Mutations in a minibinder against general stress protein 26

The starting design was a helical minibinder of 64 residues that the modelling could not place reliably on its target, general stress protein 26 (GSP26). None of these binders was made or assayed; all structures and binding effects are predictions.

Target sequence: MNKTELEQNIVKALKNNPFCSFSTVENGKPKSRYMALFNDGMNIHLATNRRTHKVEELENNPNVSLLLGYEAGGSKEVVEIEGTCEVTKNENLREEVWNDELKAWFDGPNDPNYVILDITPVRIEYTGKDHEHQVWEQ

Starting design: DEEGEEKLIEIIQLLEKAAKLVAELYRIAAEGGDDEDLDRLESLYFRIMFVIYQVKRVLEEIYQ

Predicted structure:
Amino acid sequence: MNKTELEQNIVKALKNNPFCSFSTVENGKPKSRYMALFNDGMNIHLATNRRTHKVEELENNPNVSLLLGYEAGGSKEVVEIEGTCEVTKNENLREEVWNDELKAWFDGPNDPNYVILDITPVRIEYTGKDHEHQVWEQ
Amino acid sequence: DEEGEEKLIEIIQLLEKAAKLVAELYRIAAEGGDDEDLDRLESLYFRIMFVIYQVKRVLEEIYQ
Repeated sequence: MNKTELEQNIVKALKNNPFCSFSTVENGKPKSRYMALFNDGMNIHLATNRRTHKVEELENNPNVSLLLGYEAGGSKEVVEIEGTCEVTKNENLREEVWNDELKAWFDGPNDPNYVILDITPVRIEYTGKDHEHQVWEQ
Repeated sequence: DEEGEEKLIEIIQLLEKAAKLVAELYRIAAEGGDDEDLDRLESLYFRIMFVIYQVKRVLEEIYQ
């Protein structure tokens, strides 16, 4: 599979599996929580409240891991992303990610607590529904 | 069958109500300055949403 085809499969898998286990490093220890993932092609973002501990963790250590698609029973596609995360208030990204589900969390795209987690993938491991394993690298 | 499909739809509706209650708890904690709870409530909400997603997949693959 060439890199363009792999990226197309990854993009489709991200759309089909929009909830992830998002892992950060706090004082040398892994911490994980469930989050929604938003993507525009290979551009990967999450939204969070700047007051959460994960934002402080990322300012100290930007290394992250995301796991999507894994289900009990093991028959679904899986995406594992290793990379770095920048916490940003970039206006264009906030508007791009903004949707009705975020109204439960924020008073609008200009809420001062609304921040974007901008992911830069370094390595992505993709396991398709046919169980073939592919590796994407920057 | 139609009875199985109706049960799955009911399960989704109950989970959506639970998710809404968690979001309300989040807003209360955020307004009260209880930052300790924000990560936990955020995670709980999305764990419920993930289960809703899984049930919807079963509904689509078996009944629709």

The first mutant was F50L, in binder helix 2. Without a reliable starting pose, F50 had no assignable contacts. The prediction was that if F50L went ahead, the starting design would be outperformed as a binder. The complex now had a defined pose, with L50 against target F19 and Y34, perhaps because leucine fitted between these aromatics more easily than another ring. This mutant became the current lead.

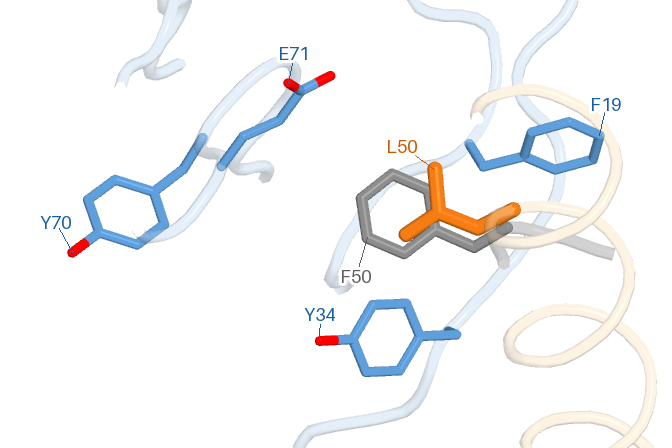
F50L beside target F19, Y34, Y70 and E71, with the old side chain gray, the new one orange and target residues blue. The close-ups each come from a single predicted structure, whose polar contacts are dashed; the discussion ignores those that don't recur across predictions.

D35G removed a helix 2 aspartate that lay against target R51 and formed a salt bridge with it. It was flagged as making little difference to predicted affinity, and the current lead stayed. G35 made a backbone-to-backbone hydrogen bond with target H53, while binder E36 paired with target K31 but approached the like charges of target E26 and E57. The gains and losses plausibly cancelled.

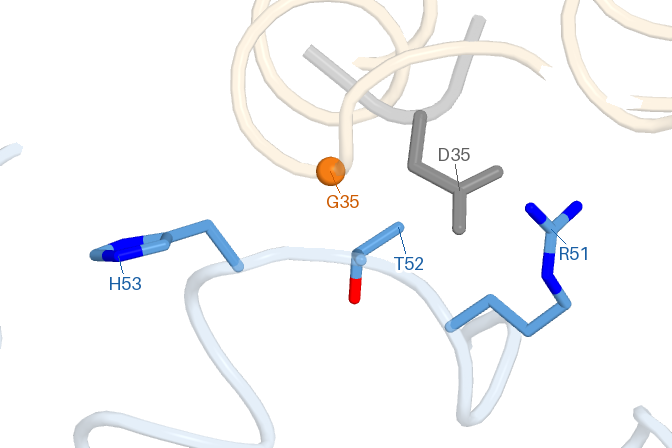
D35G with target R51, T52 and H53.

M49W enlarged a helix 2 residue that rested on target F19. The short version: likely no change in predicted binding, so methionine stayed. W49 also rested on F19, but binder Y53 lost its packing and hydrogen bond with target N16, which may have offset any benefit from the large ring.

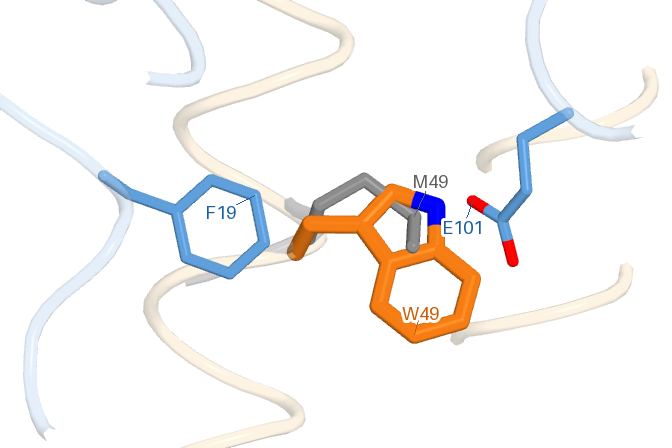
M49W with target F19 and E101.

M49L put leucine at the same contact with target F19. The predicted call was reduced binding, and it was not kept. L49 still reached F19, but binder S43 came away from target R33. The shorter, branched side chain may have changed how the helix was seated.

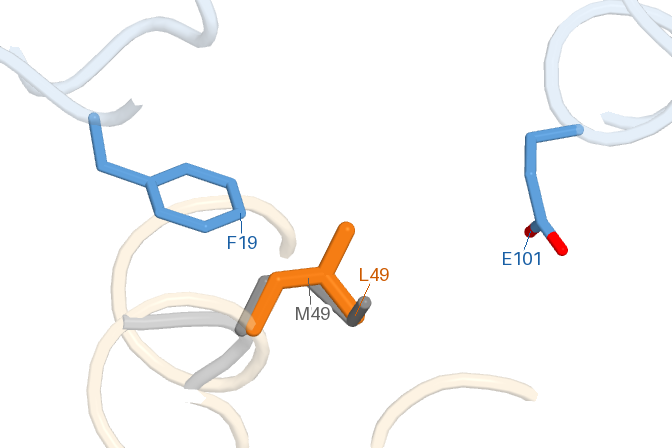
M49L with target F19 and E101.

L50I exchanged the leucine lying against target F19 and Y34 for its isomer. The computed effect on binding was detrimental, so leucine stayed. I50 touched both aromatics, but binder S43 lost its contact with target R33 and its hydrogen bond to the target Y34 backbone. Since leucine also beat phenylalanine, this site seemed to select for shape beyond simple hydrophobicity.

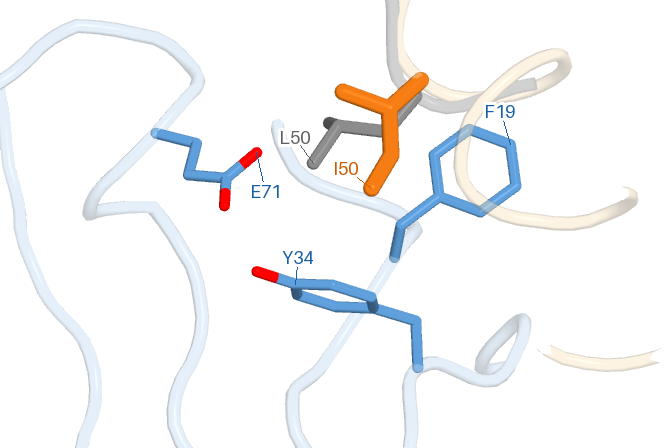
L50I with target F19, Y34 and E71.

R57A shortened a helix 2 arginine that only grazed target N16, N17 and E71. This variant was one to drop, predicted to bind worse. A57 had no lasting contact with the target, suggesting that even a loosely placed arginine contributed, possibly through attraction to E71.

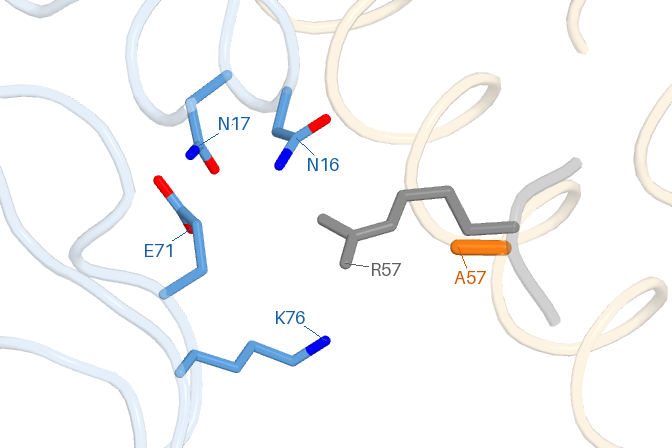
R57A with target N16, N17, E71 and K76.

D39H replaced a helix 2 aspartate that sat against target T52 and H53, hydrogen-bonded to the backbone of H53 and K54, and formed a salt bridge with K54. If D39H went ahead, the current lead was expected to be by far the better binder, so it was set aside. The mutant had no reliable pose. Histidine, bulkier and mostly neutral, probably could not stand in for a carboxylate that engaged both backbone amides and a lysine.

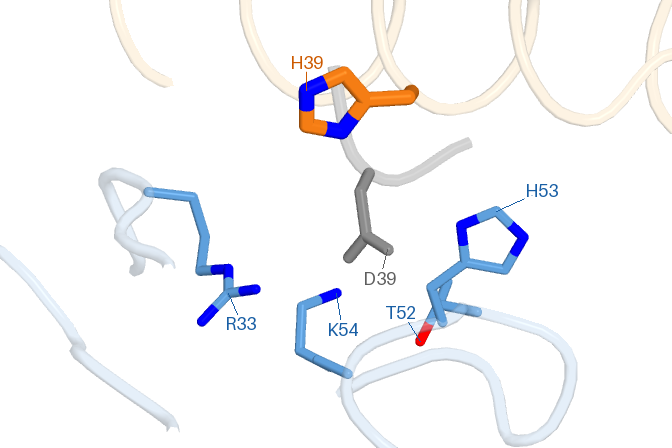
D39H with target R33, T52, H53 and K54.

R47W changed a helix 2 arginine that leaned on target Y34. It was flagged for a large loss of predicted affinity and discarded. The binder could no longer be placed with confidence. No contacts were available to explain this, though a rigid indole may have been too bulky for the site.

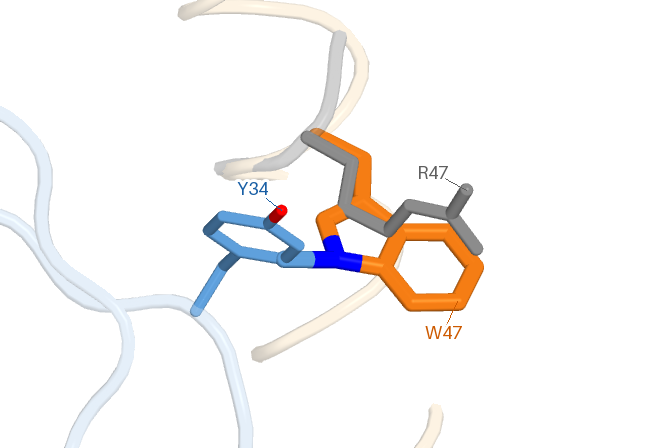
R47W with target Y34.

D39Q returned to the aspartate that held target T52, H53 and K54. In short, the prediction was much worse binding, and aspartate stayed. Again no dependable pose emerged. Glutamine can form hydrogen bonds, so its failure suggested that the site needed the negative charge, the shorter reach, or both.

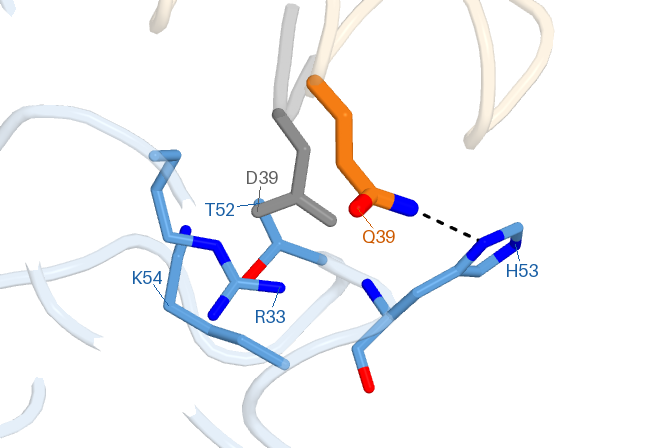
D39Q with target R33, T52, H53 and K54.

Y26M+D35W+E42Y+F46Q altered both helices. In helix 1, Y26 hydrogen-bonded to target N49 and touched W105. In helix 2, D35 paired with target R51, and E42 hydrogen-bonded to target T48, bridged to K54 and touched W105. Binder F46 nestled among target F19, Y34, M35, A36 and W105. The predicted call was reduced binding, and the set was not kept.

Binder M26 still met target W105, W35 lay on target R51, and Y42 touched target M35 and W105, but the old polar links were gone. Q46 reached only target Y34 and M35. Binder L38 gained contact with target N49, while binder A30 and D39 lost their hydrogen bonds to the target. Lost polar pairing and thinner aromatic packing were plausible causes, though no single mutation could be blamed.

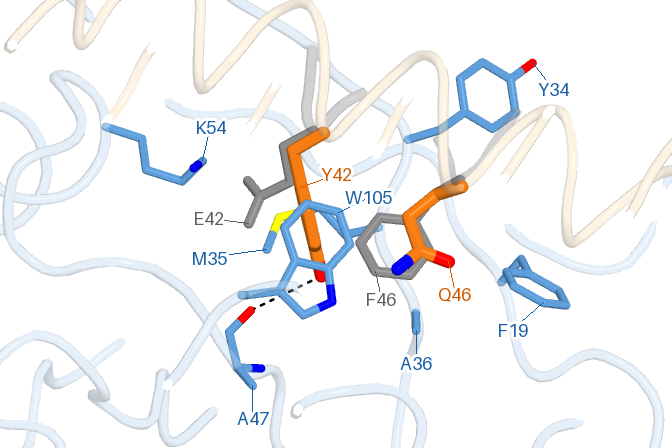
F46Q and E42Y with target F19, Y34, M35, A36, K54 and W105.

V58R changed a helix 2 valine that made no sustained contact with the target. The modelled effect on binding was favorable, and the mutant became the current lead. R58 did not engage the target either, but its neighbor R57 gained a hydrogen bond to the backbone of target N16. The benefit may therefore have been indirect, through the positioning of R57.

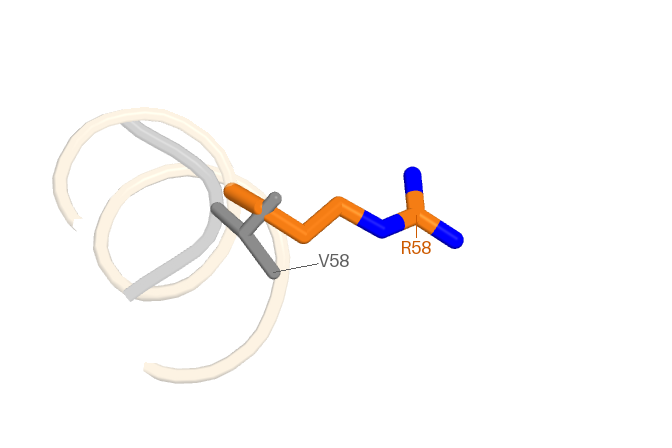
V58R, with no target residue near enough to draw.

D35G was tried again on this new background, where D35 still paired with target R51. The variant brought no predicted gain or loss and was not kept. The backbone bond to target H53 reappeared, as did the mixed charge contacts of binder E36. The backbone of binder G33 gained a hydrogen bond to target R51, while binder R27 lost one to the target W105 backbone. It again looked like an even trade.

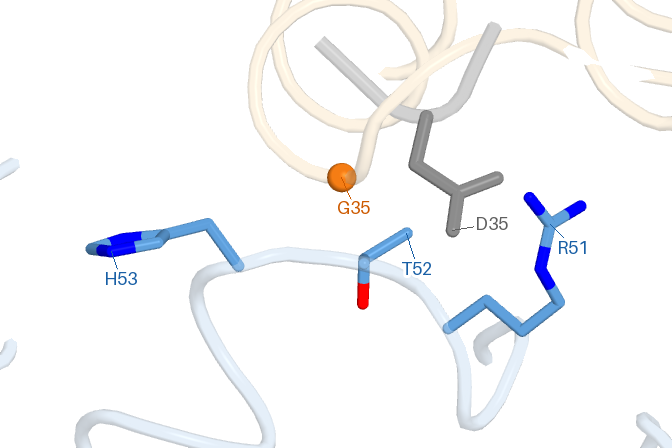
D35G near target R51, T52 and H53.

D39A removed the carboxylate that bonded to the target H53 backbone and paired with target K54. If it went ahead, the current lead was predicted to remain much the better binder, so aspartate was retained. A39 merely brushed target T52. With a small residue failing as well as larger ones, loss of the carboxylate explained this position better than crowding did.

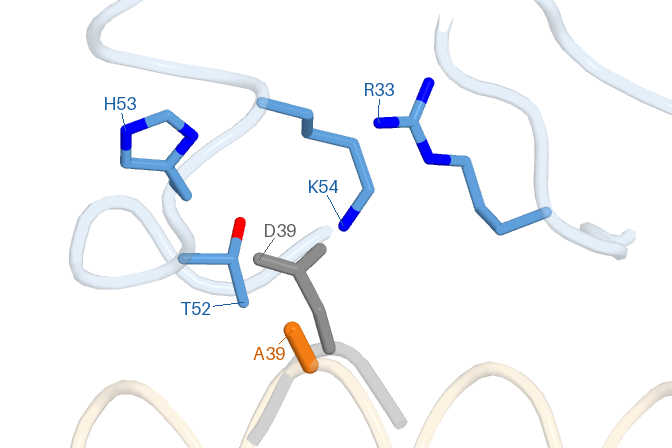
D39A with target R33, T52, H53 and K54.

Y53H changed a helix 2 tyrosine that lay against target N16, P18 and F19 and hydrogen-bonded to the N16 backbone. It was flagged as a predicted affinity gain and became the current lead. Binder H53 kept the hydrogen bond and the contacts with P18 and F19, but no longer packed against N16. The smaller ring may have fitted more comfortably, although the contacts alone did not explain the gain.

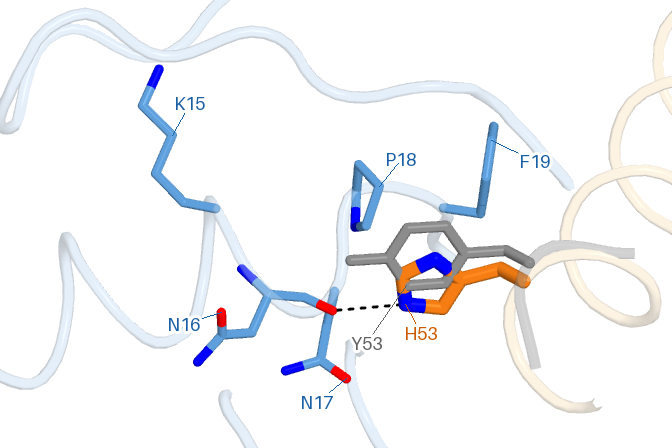
Y53H with target K15, N16, N17, P18 and F19.

A23F+M49R changed a helix 1 alanine that just reached target A104, along with the methionine on target F19. The short version: better predicted binding, and both were carried forward. F23 lay against target A104 and W105, while R49 kept the contact with F19. The added aromatic packing could have helped, and arginine's long stem could have substituted for methionine, but neither mutation was tried alone.

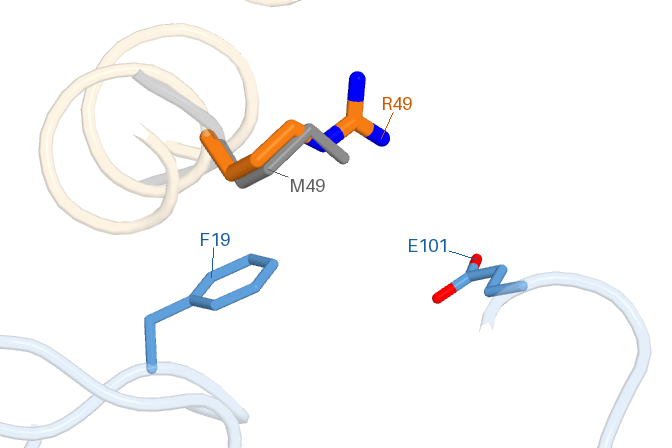
M49R with target F19 and E101.

E36I replaced a helix 2 glutamate with no persistent target contact in the current lead. The predicted call was reduced binding, so glutamate stayed. I36 was equally out of touch with the target, leaving the loss unexplained by contacts. Exposing a hydrophobic, beta-branched residue near the start of a helix may have been unfavorable.

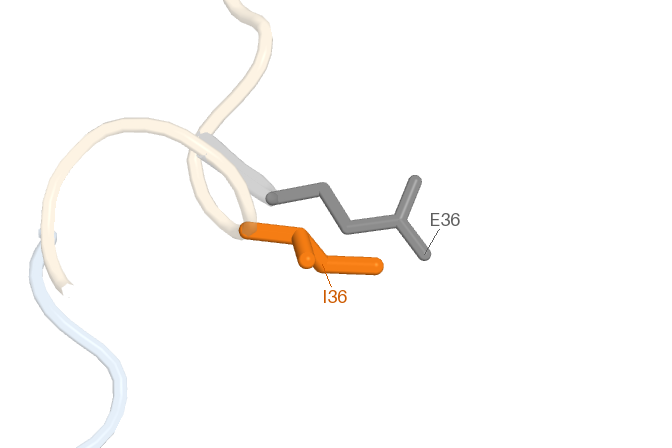
E36I, with no target residue near enough to draw.

D35G+L38M+R47G+Y63E lay entirely in helix 2. D35 had paired with target R51, L38 had touched the same arginine, R47 had leaned on target Y34, and Y63 had made no lasting contact. The computed effect on binding was favorable, and this mutant became the current lead.

G35 again bonded to the target H53 backbone, and M38 spread across target N49, R51 and T52. G47 scarcely reached target Y34, and E63 stayed clear of the interface. Binder E36 gained contact with target H53, while binder Y26 lost its hydrogen bond to target N49. D35G alone had twice been neutral, and the wider reach of methionine was a plausible contributor, but the gain could be assigned only to the set.

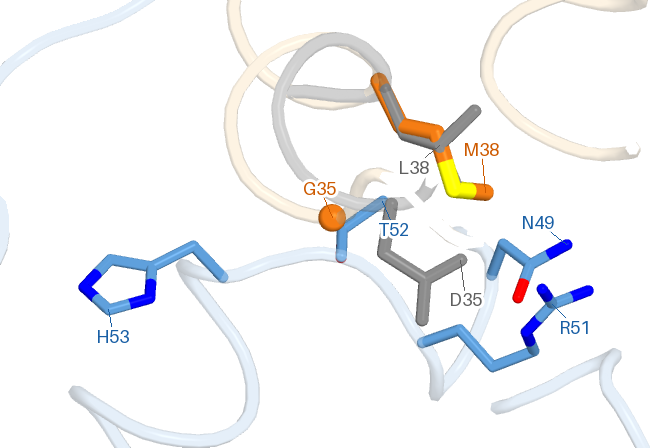
L38M and D35G with target N49, R51, T52 and H53.

That mutant was the best design overall, carrying A23F+D35G+L38M+R47G+M49R+F50L+Y53H+V58R+Y63E. It had a confidently modelled interface and was predicted to bind far better than the starting design.

Final design: DEEGEEKLIEIIQLLEKAAKLVFELYRIAAEGGDGEDMDRLESLYFGIRLVIHQVKRRLEEIEQ

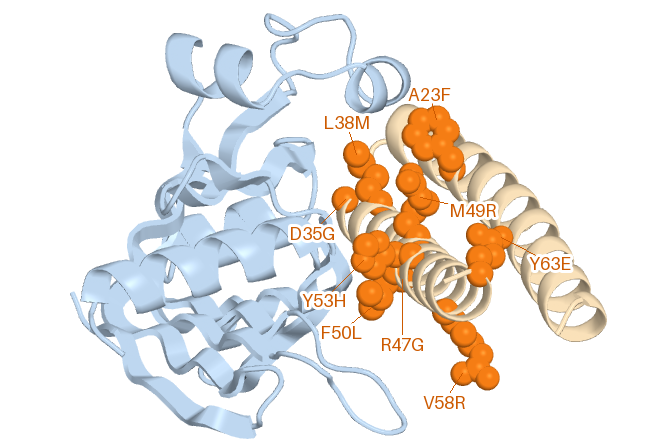
The final complex, with the target pale blue, the binder pale orange and side chains that differ from the start as orange spheres.

Overall, the predictions favored a binder that laid helix 2 across a polar site and an aromatic surface on GSP26. At the polar site, the clearest requirement was aspartate at binder position 39, engaging target K54 and the backbone of H53 and K54. In the final model, binder E42 also held target K54 and T48, while binder M38 and the backbones of A30 and G35 met the target stretch from N49 to H53.

On the aromatic surface, the predictions favored leucine at binder position 50, against target F19 and Y34. Beside it, binder F46 spanned target F19, Y34 and W105, and binder S43 bonded to the Y34 backbone. Binder F23, Y26 and Y45 gathered around target W105, though none of these aromatics was varied alone. Near target N16, the preference was for histidine at binder position 53 and arginine at 57, both bonding to the target backbone, with a supporting arginine at 58. Position 49 accommodated methionine, tryptophan or, together with A23F, arginine.

The predictions weighed most heavily against histidine, glutamine or alanine at binder position 39 and tryptophan at 47, where glycine was tolerated in combination. They also disfavored isoleucine at 36 or 50, leucine at 49, alanine at 57, and the joint replacement of Y26, D35, E42 and F46.